# Mutations in a minibinder against a DUF3006 protein

The target was a DUF3006 domain-containing protein from Bacillales.

Target sequence: MMKKHQYTLDRIENGCYVFIDYPAEEQTLLIEVSDDKDVLKEGDIVSIEEIDGSYAIEVLEKETKDMKENVQNLLDKLKNKKR

Starting binder sequence: MIFVLKQAVKFSKKDYDDKDALAALDLVIETIDVQKEVKDAKKKAPKKVKKLKKKRNKLLNEAIDAYEDIKKNGGPDVLEEILEKLIEELN

All structures, and the binding outcomes drawn from them, were computed rather than measured.

## 1. p.Phe11Met

Phe11, in the binder's first helix, only grazed target Leu75. Its replacement by methionine was predicted to be beneficial, and this candidate became the template, the design on which further mutations were made. Met11 packed against that leucine, probably because a flexible hydrophobic chain fitted the helical surface better than a rigid ring.

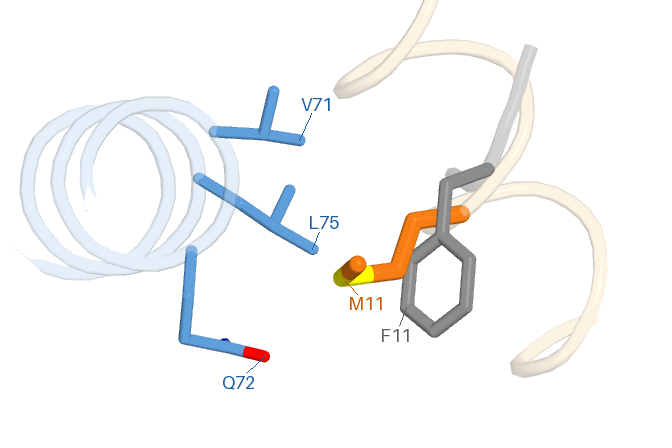
p.Phe11Met with target Val71, Gln72 and Leu75, showing the old side chain in gray, the new one in orange and target residues in blue. Here and below, any dashes link polar atoms that lie close in one sampled model; the discussion ignores those that don't recur across predictions.

## 2. p.Lys39Arg

In the binder's second helix, Lys39 hydrogen-bonded to the backbone of target Ala24 and Glu25 and lay against target Glu25 and Glu26. Arginine was predicted to be beneficial and entered the template. Arg39 formed a salt bridge with target Glu25, while binder Asp33 gained one with target Arg11. The longer side chain may have reached the loop's carboxylate more easily.

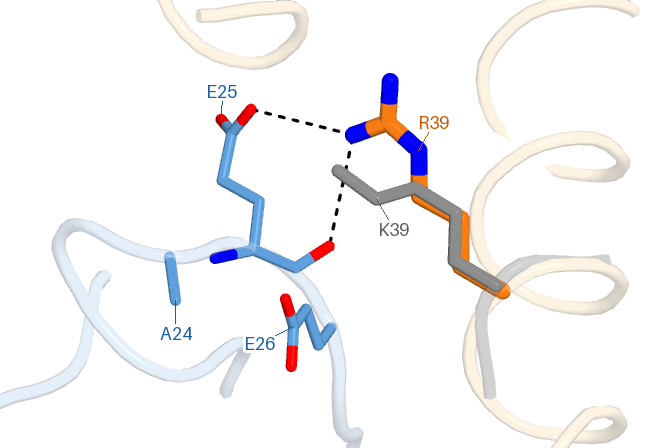
p.Lys39Arg beside target Ala24, Glu25 and Glu26.

## 3. p.Asp40Met

Binder Asp40, also in the second helix, rested on target Thr28 and hydrogen-bonded to its backbone. The prediction for methionine was deleterious, so aspartate stayed. Met40 packed against target Ile20 and Glu26, but the hydrogen bond vanished, as did one from binder Lys44 to the same threonine. The new packing apparently did not repay the lost polar contacts.

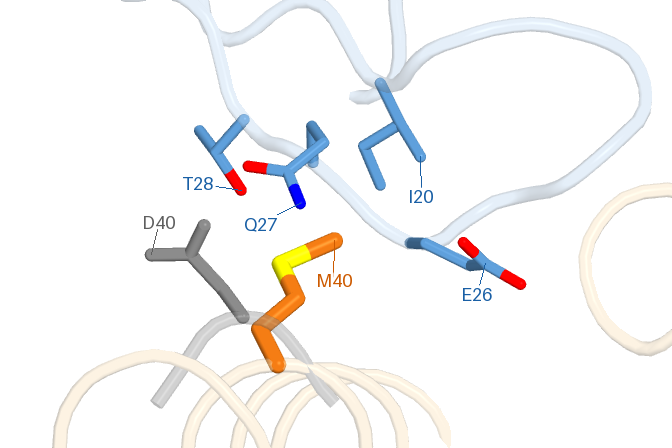
p.Asp40Met with target Ile20, Glu26, Gln27 and Thr28.

## 4. p.Leu79Pro

Leu79 sat in a binder loop and had no lasting contact with the target. Proline was predicted to be deleterious, and the candidate was set aside. Pro79 made no steady contact either, while binder Val78 and Glu81 lost their packing against target Leu78. Proline's restricted backbone may have reshaped the loop and displaced these neighbors.

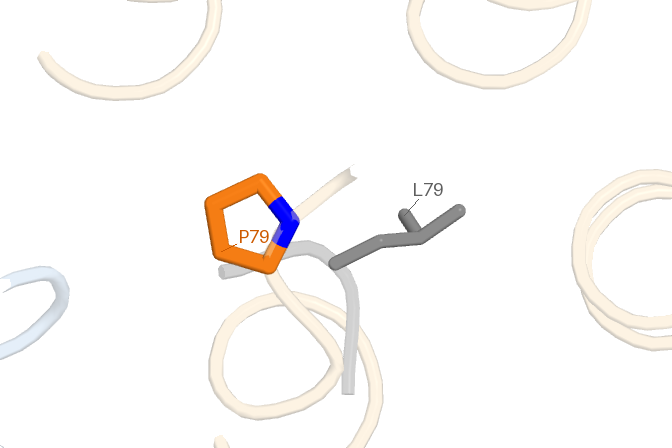
Close-up of p.Leu79Pro in the binder.

## 5. p.Phe3His

The binder's Phe3, early in the first helix, packed among target Thr8, Gly43 and Met67. Histidine was deleterious in the prediction and was not retained. His3 kept a backbone hydrogen bond to target Glu25 and added a side-chain bond to target Thr8, but of the three packing partners only the threonine remained. The site seemed to prefer a larger, nonpolar ring.

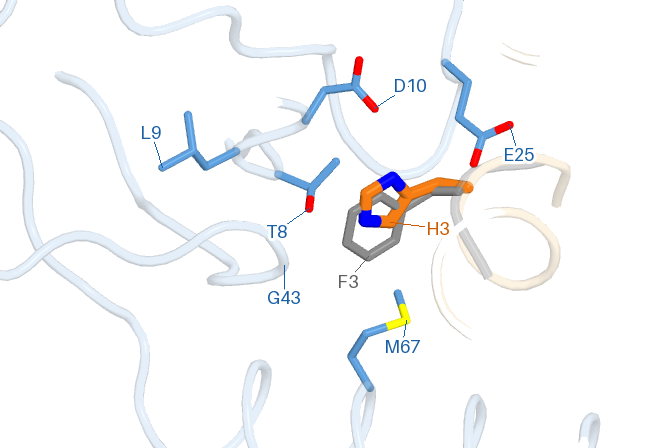
p.Phe3His among target Thr8, Glu25, Gly43 and Met67.

## 6. p.Gln7Lys

One turn along the same helix, binder Gln7 lay against target Val71. Lysine was predicted to be strongly deleterious, leaving the template unchanged. The candidate could not be placed reliably on the target, so no contacts were available to explain the result. A charge beside a hydrophobic surface was one possible cause.

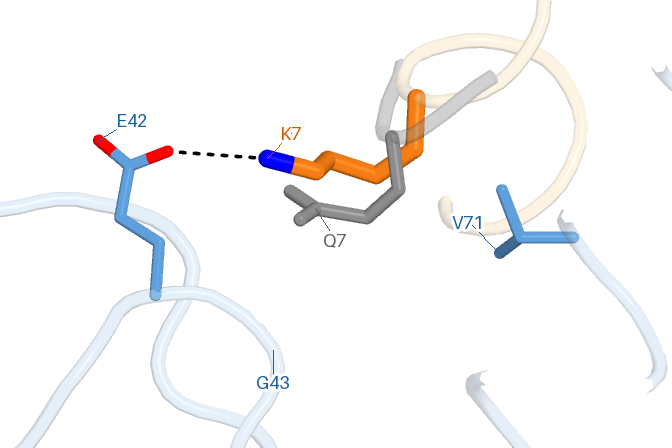
p.Gln7Lys with target Glu42, Gly43 and Val71.

## 7. p.Leu79Tyr

Binder Leu79, the loop residue without a steady target partner, was changed to tyrosine. This mutation was predicted to be neutral and was not carried forward. Tyr79 likewise found no partner, suggesting that the earlier proline effect arose from backbone geometry more than from removing leucine.

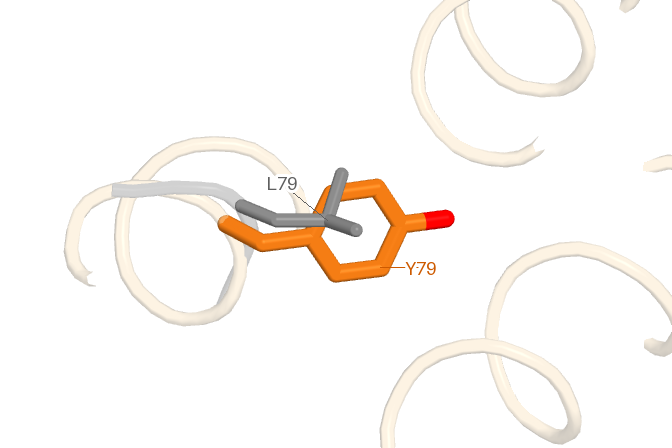
Close-up of p.Leu79Tyr in the binder.

## 8. p.Ile2Leu, p.Asp33Met and p.Glu81Lys

Binder Ile2 made a backbone hydrogen bond to target Glu25, and binder Asp33 paired with target Arg11 near the like-charged target Asp10. Glu81, in the binder's fourth helix, formed salt bridges with target Lys81 and Arg83. Together, the three mutations were predicted to be strongly deleterious, and the template stood.

Leu2 kept the backbone bond, but Met33 only brushed target Arg11, and the binder's new Lys81 retained packing without either salt bridge. Lost charge pairing was a plausible cause, although no single mutation could be blamed.

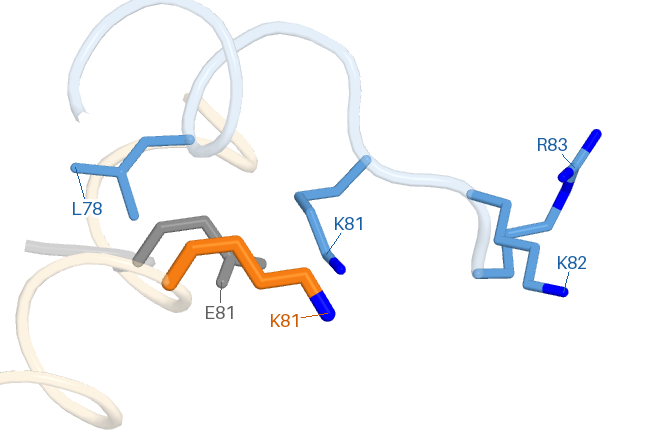
p.Glu81Lys with target Leu78, Lys81, Lys82 and Arg83.

## 9. p.Lys6Met

Lys6, in the binder's first helix, formed a salt bridge with target Asp10 while lying near the positive target Arg11. A strongly deleterious effect was predicted for methionine, so lysine was kept. No dependable bound arrangement emerged, leaving the cause uncertain. The salt bridge may have mattered more than relief from the neighboring like charge.

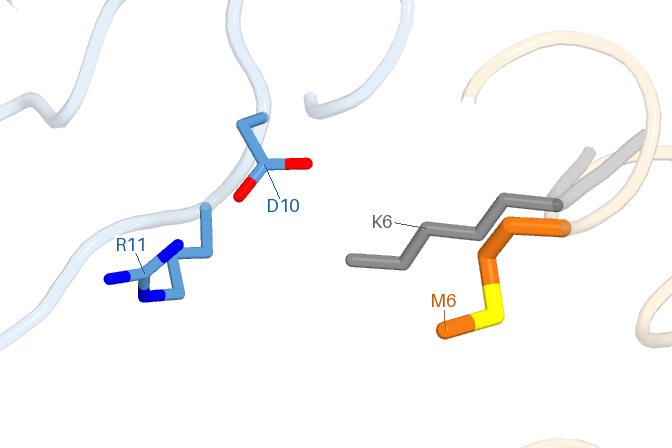
p.Lys6Met beside target Asp10 and Arg11.

## 10. p.Ile2Leu, p.Ser12Leu and p.Leu79Pro

In the template, Ile2 bonded through its backbone to target Glu25, Ser12 of the first helix scarcely reached target Leu75, and Leu79 had no steady partner. The combination was predicted to be beneficial, and all three mutations were carried forward.

Leu2 preserved the backbone bond, and Leu12 packed against target Leu75 and Lys79. Binder Pro79 and Ile82 took over from Val78 on target Leu78, while binder Lys85 reached target Leu74. Broader nonpolar coverage of the target helix probably helped, but individual contributions were not isolated. Notably, the proline that had been deleterious alone made a contact in this setting.

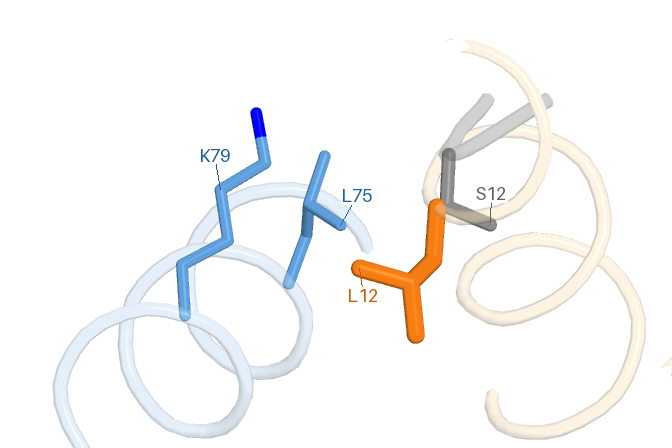
p.Ser12Leu with target Leu75 and Lys79.

## 11. p.Lys36Phe

From the binder's second helix, Lys36 touched target Ile20 and formed a salt bridge with target Asp10. Phenylalanine was predicted to be beneficial and joined the template. Phe36 gave up the salt bridge and packed against target Ile20 and Glu25, while binder Phe3, Val4 and Leu5 gained contacts with target Asp10, Asn70 and Leu74, respectively. The ring probably suited the hydrophobic isoleucine, and binder Lys6 still supplied a partner for the aspartate.

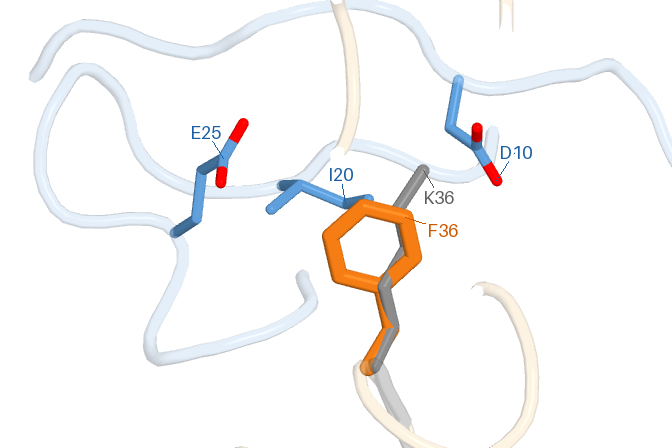
p.Lys36Phe among target Asp10, Ile20 and Glu25.

## 12. p.Asp15Leu

Asp15, in the binder's first helix, was salt-bridged to target Lys79. Leucine came out as neutral in the prediction and was not adopted. Leu15 packed against that lysine, whereas binder Leu12 lost contact with it. The contacts gained and lost appeared roughly to balance.

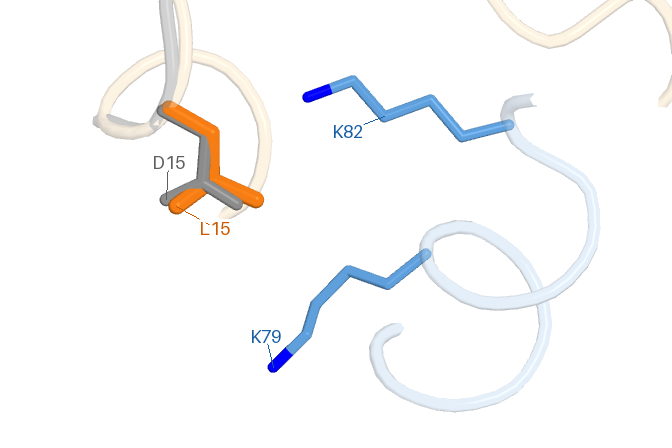
p.Asp15Leu beside target Lys79 and Lys82.

## 13. p.Glu81Lys

Binder Glu81 now lay against target Lys77, Leu78 and Lys81, forming salt bridges with both lysines. Reversing its charge was predicted to be neutral, and glutamate remained. The new lysine touched only target Leu78, which binder Pro79 no longer contacted. These salt bridges may have contributed little, as is common for solvent-exposed ion pairs. Because the template had changed, this did not settle the mutation's role in candidate 8.

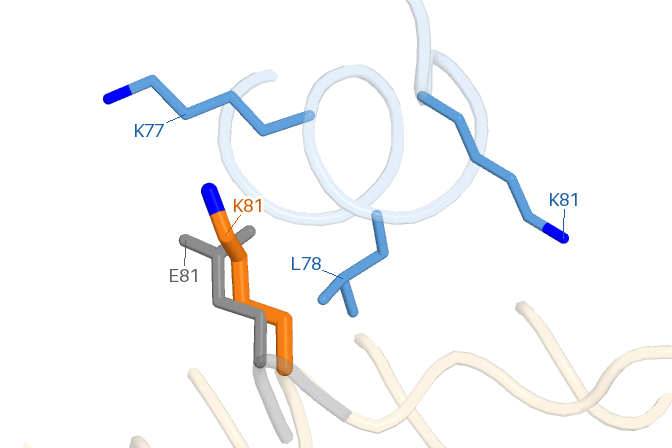
p.Glu81Lys with target Lys77, Leu78 and Lys81.

## 14. p.Met1Val

At the binder's amino terminus, Met1 packed against target Tyr22, Glu25 and Met67. Valine was predicted to be strongly deleterious and was discarded. Val1 made only a backbone hydrogen bond to target Glu25. Its short, branched side chain probably could not span the target loop and helix as methionine had.

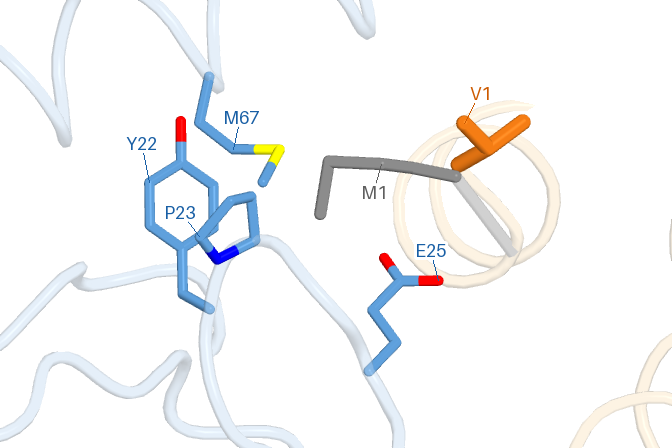
p.Met1Val among target Tyr22, Pro23, Glu25 and Met67.

## 15. p.Met11Glu, p.Phe36Arg and p.Arg39Lys

In the template, Met11 contacted target Leu75, Phe36 lay on target Ile20 and Glu25, and Arg39 paired with that glutamate. The prediction for the three mutations together was strongly deleterious, and none was kept.

Glu11 still touched target Leu75, placing a charge against a nonpolar side chain. Arg36 formed a salt bridge with target Asp10, while Lys39 bonded to the target loop's backbone without a salt bridge. Binder Phe3 and Leu5 lost the packing gained in candidate 11. Any of these changes could have contributed.

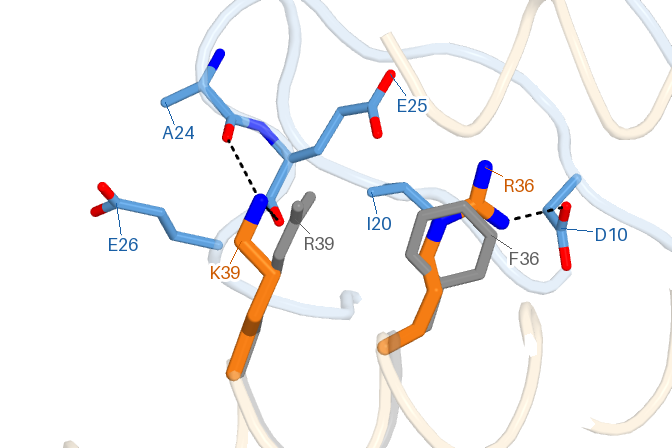
p.Arg39Lys and p.Phe36Arg with target Asp10, Ile20, Ala24, Glu25 and Glu26.

## 16. p.Met11Glu, p.Phe36Tyr and p.Asp40Ala

Binder Met11 and Phe36 began with the same partners as before, and binder Asp40 hydrogen-bonded to the backbone of target Glu26 and Thr28. This candidate was predicted to be strongly deleterious and did not replace the template.

Glu11 again lay against target Leu75, Tyr36 kept the phenylalanine's partners, and Ala40 hardly reached the target. Binder Phe3 and Leu5 again lost packing. The charge at position 11 and the missing hydrogen bonds at position 40 were plausible causes, but neither was separated from the effect of the tyrosine.

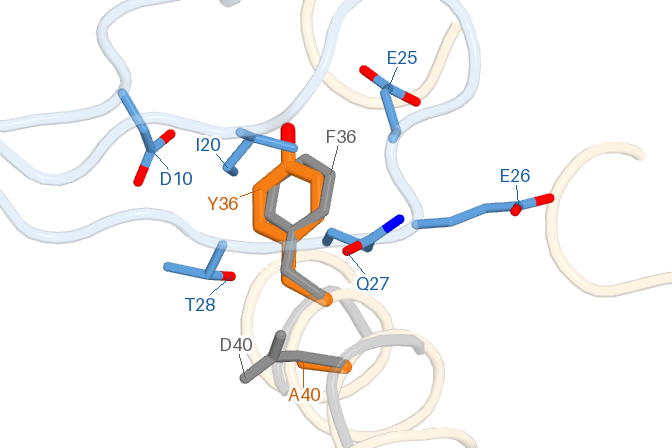
p.Phe36Tyr and p.Asp40Ala with target Asp10, Ile20, Glu25, Glu26 and Thr28.

## What the predictions favored

Candidate 11 was the best design overall, with predicted binding far better than that of the start. It carried p.Ile2Leu, p.Phe11Met, p.Ser12Leu, p.Lys36Phe, p.Lys39Arg and p.Leu79Pro.

Final binder sequence: MLFVLKQAVKMLKKDYDDKDALAALDLVIETIDVQFEVRDAKKKAPKKVKKLKKKRNKLLNEAIDAYEDIKKNGGPDVPEEILEKLIEELN

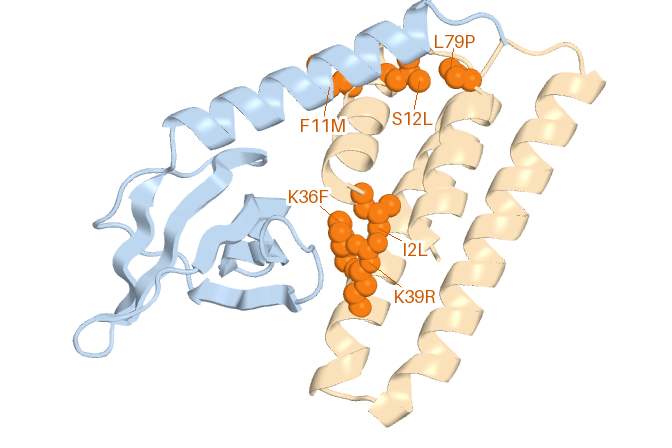
The final complex, with the target in pale blue, the binder in pale orange and side chains that differ from the start as orange spheres.

At the binder's amino terminus and first helix, the predictions favored a long hydrophobic residue at position 1, a nonpolar ring at 3, lysine at 6 facing target Asp10, and uncharged glutamine at 7. Target Leu75 was best matched by methionine at binder position 11, with leucine at 12 supported only in combination. In the second helix, they favored phenylalanine at 36 over target Ile20, arginine at 39 beside target Glu25, and aspartate at 40 for the backbone of target Thr28.

Binder positions 15, 79 and 81 each tolerated a substitution, although proline at 79 depended on its context. The predictions argued against shortening Met1, making Phe3 polar, removing the polar contacts of Lys6 or Asp40, and placing charge against target Val71 or, less certainly, target Leu75.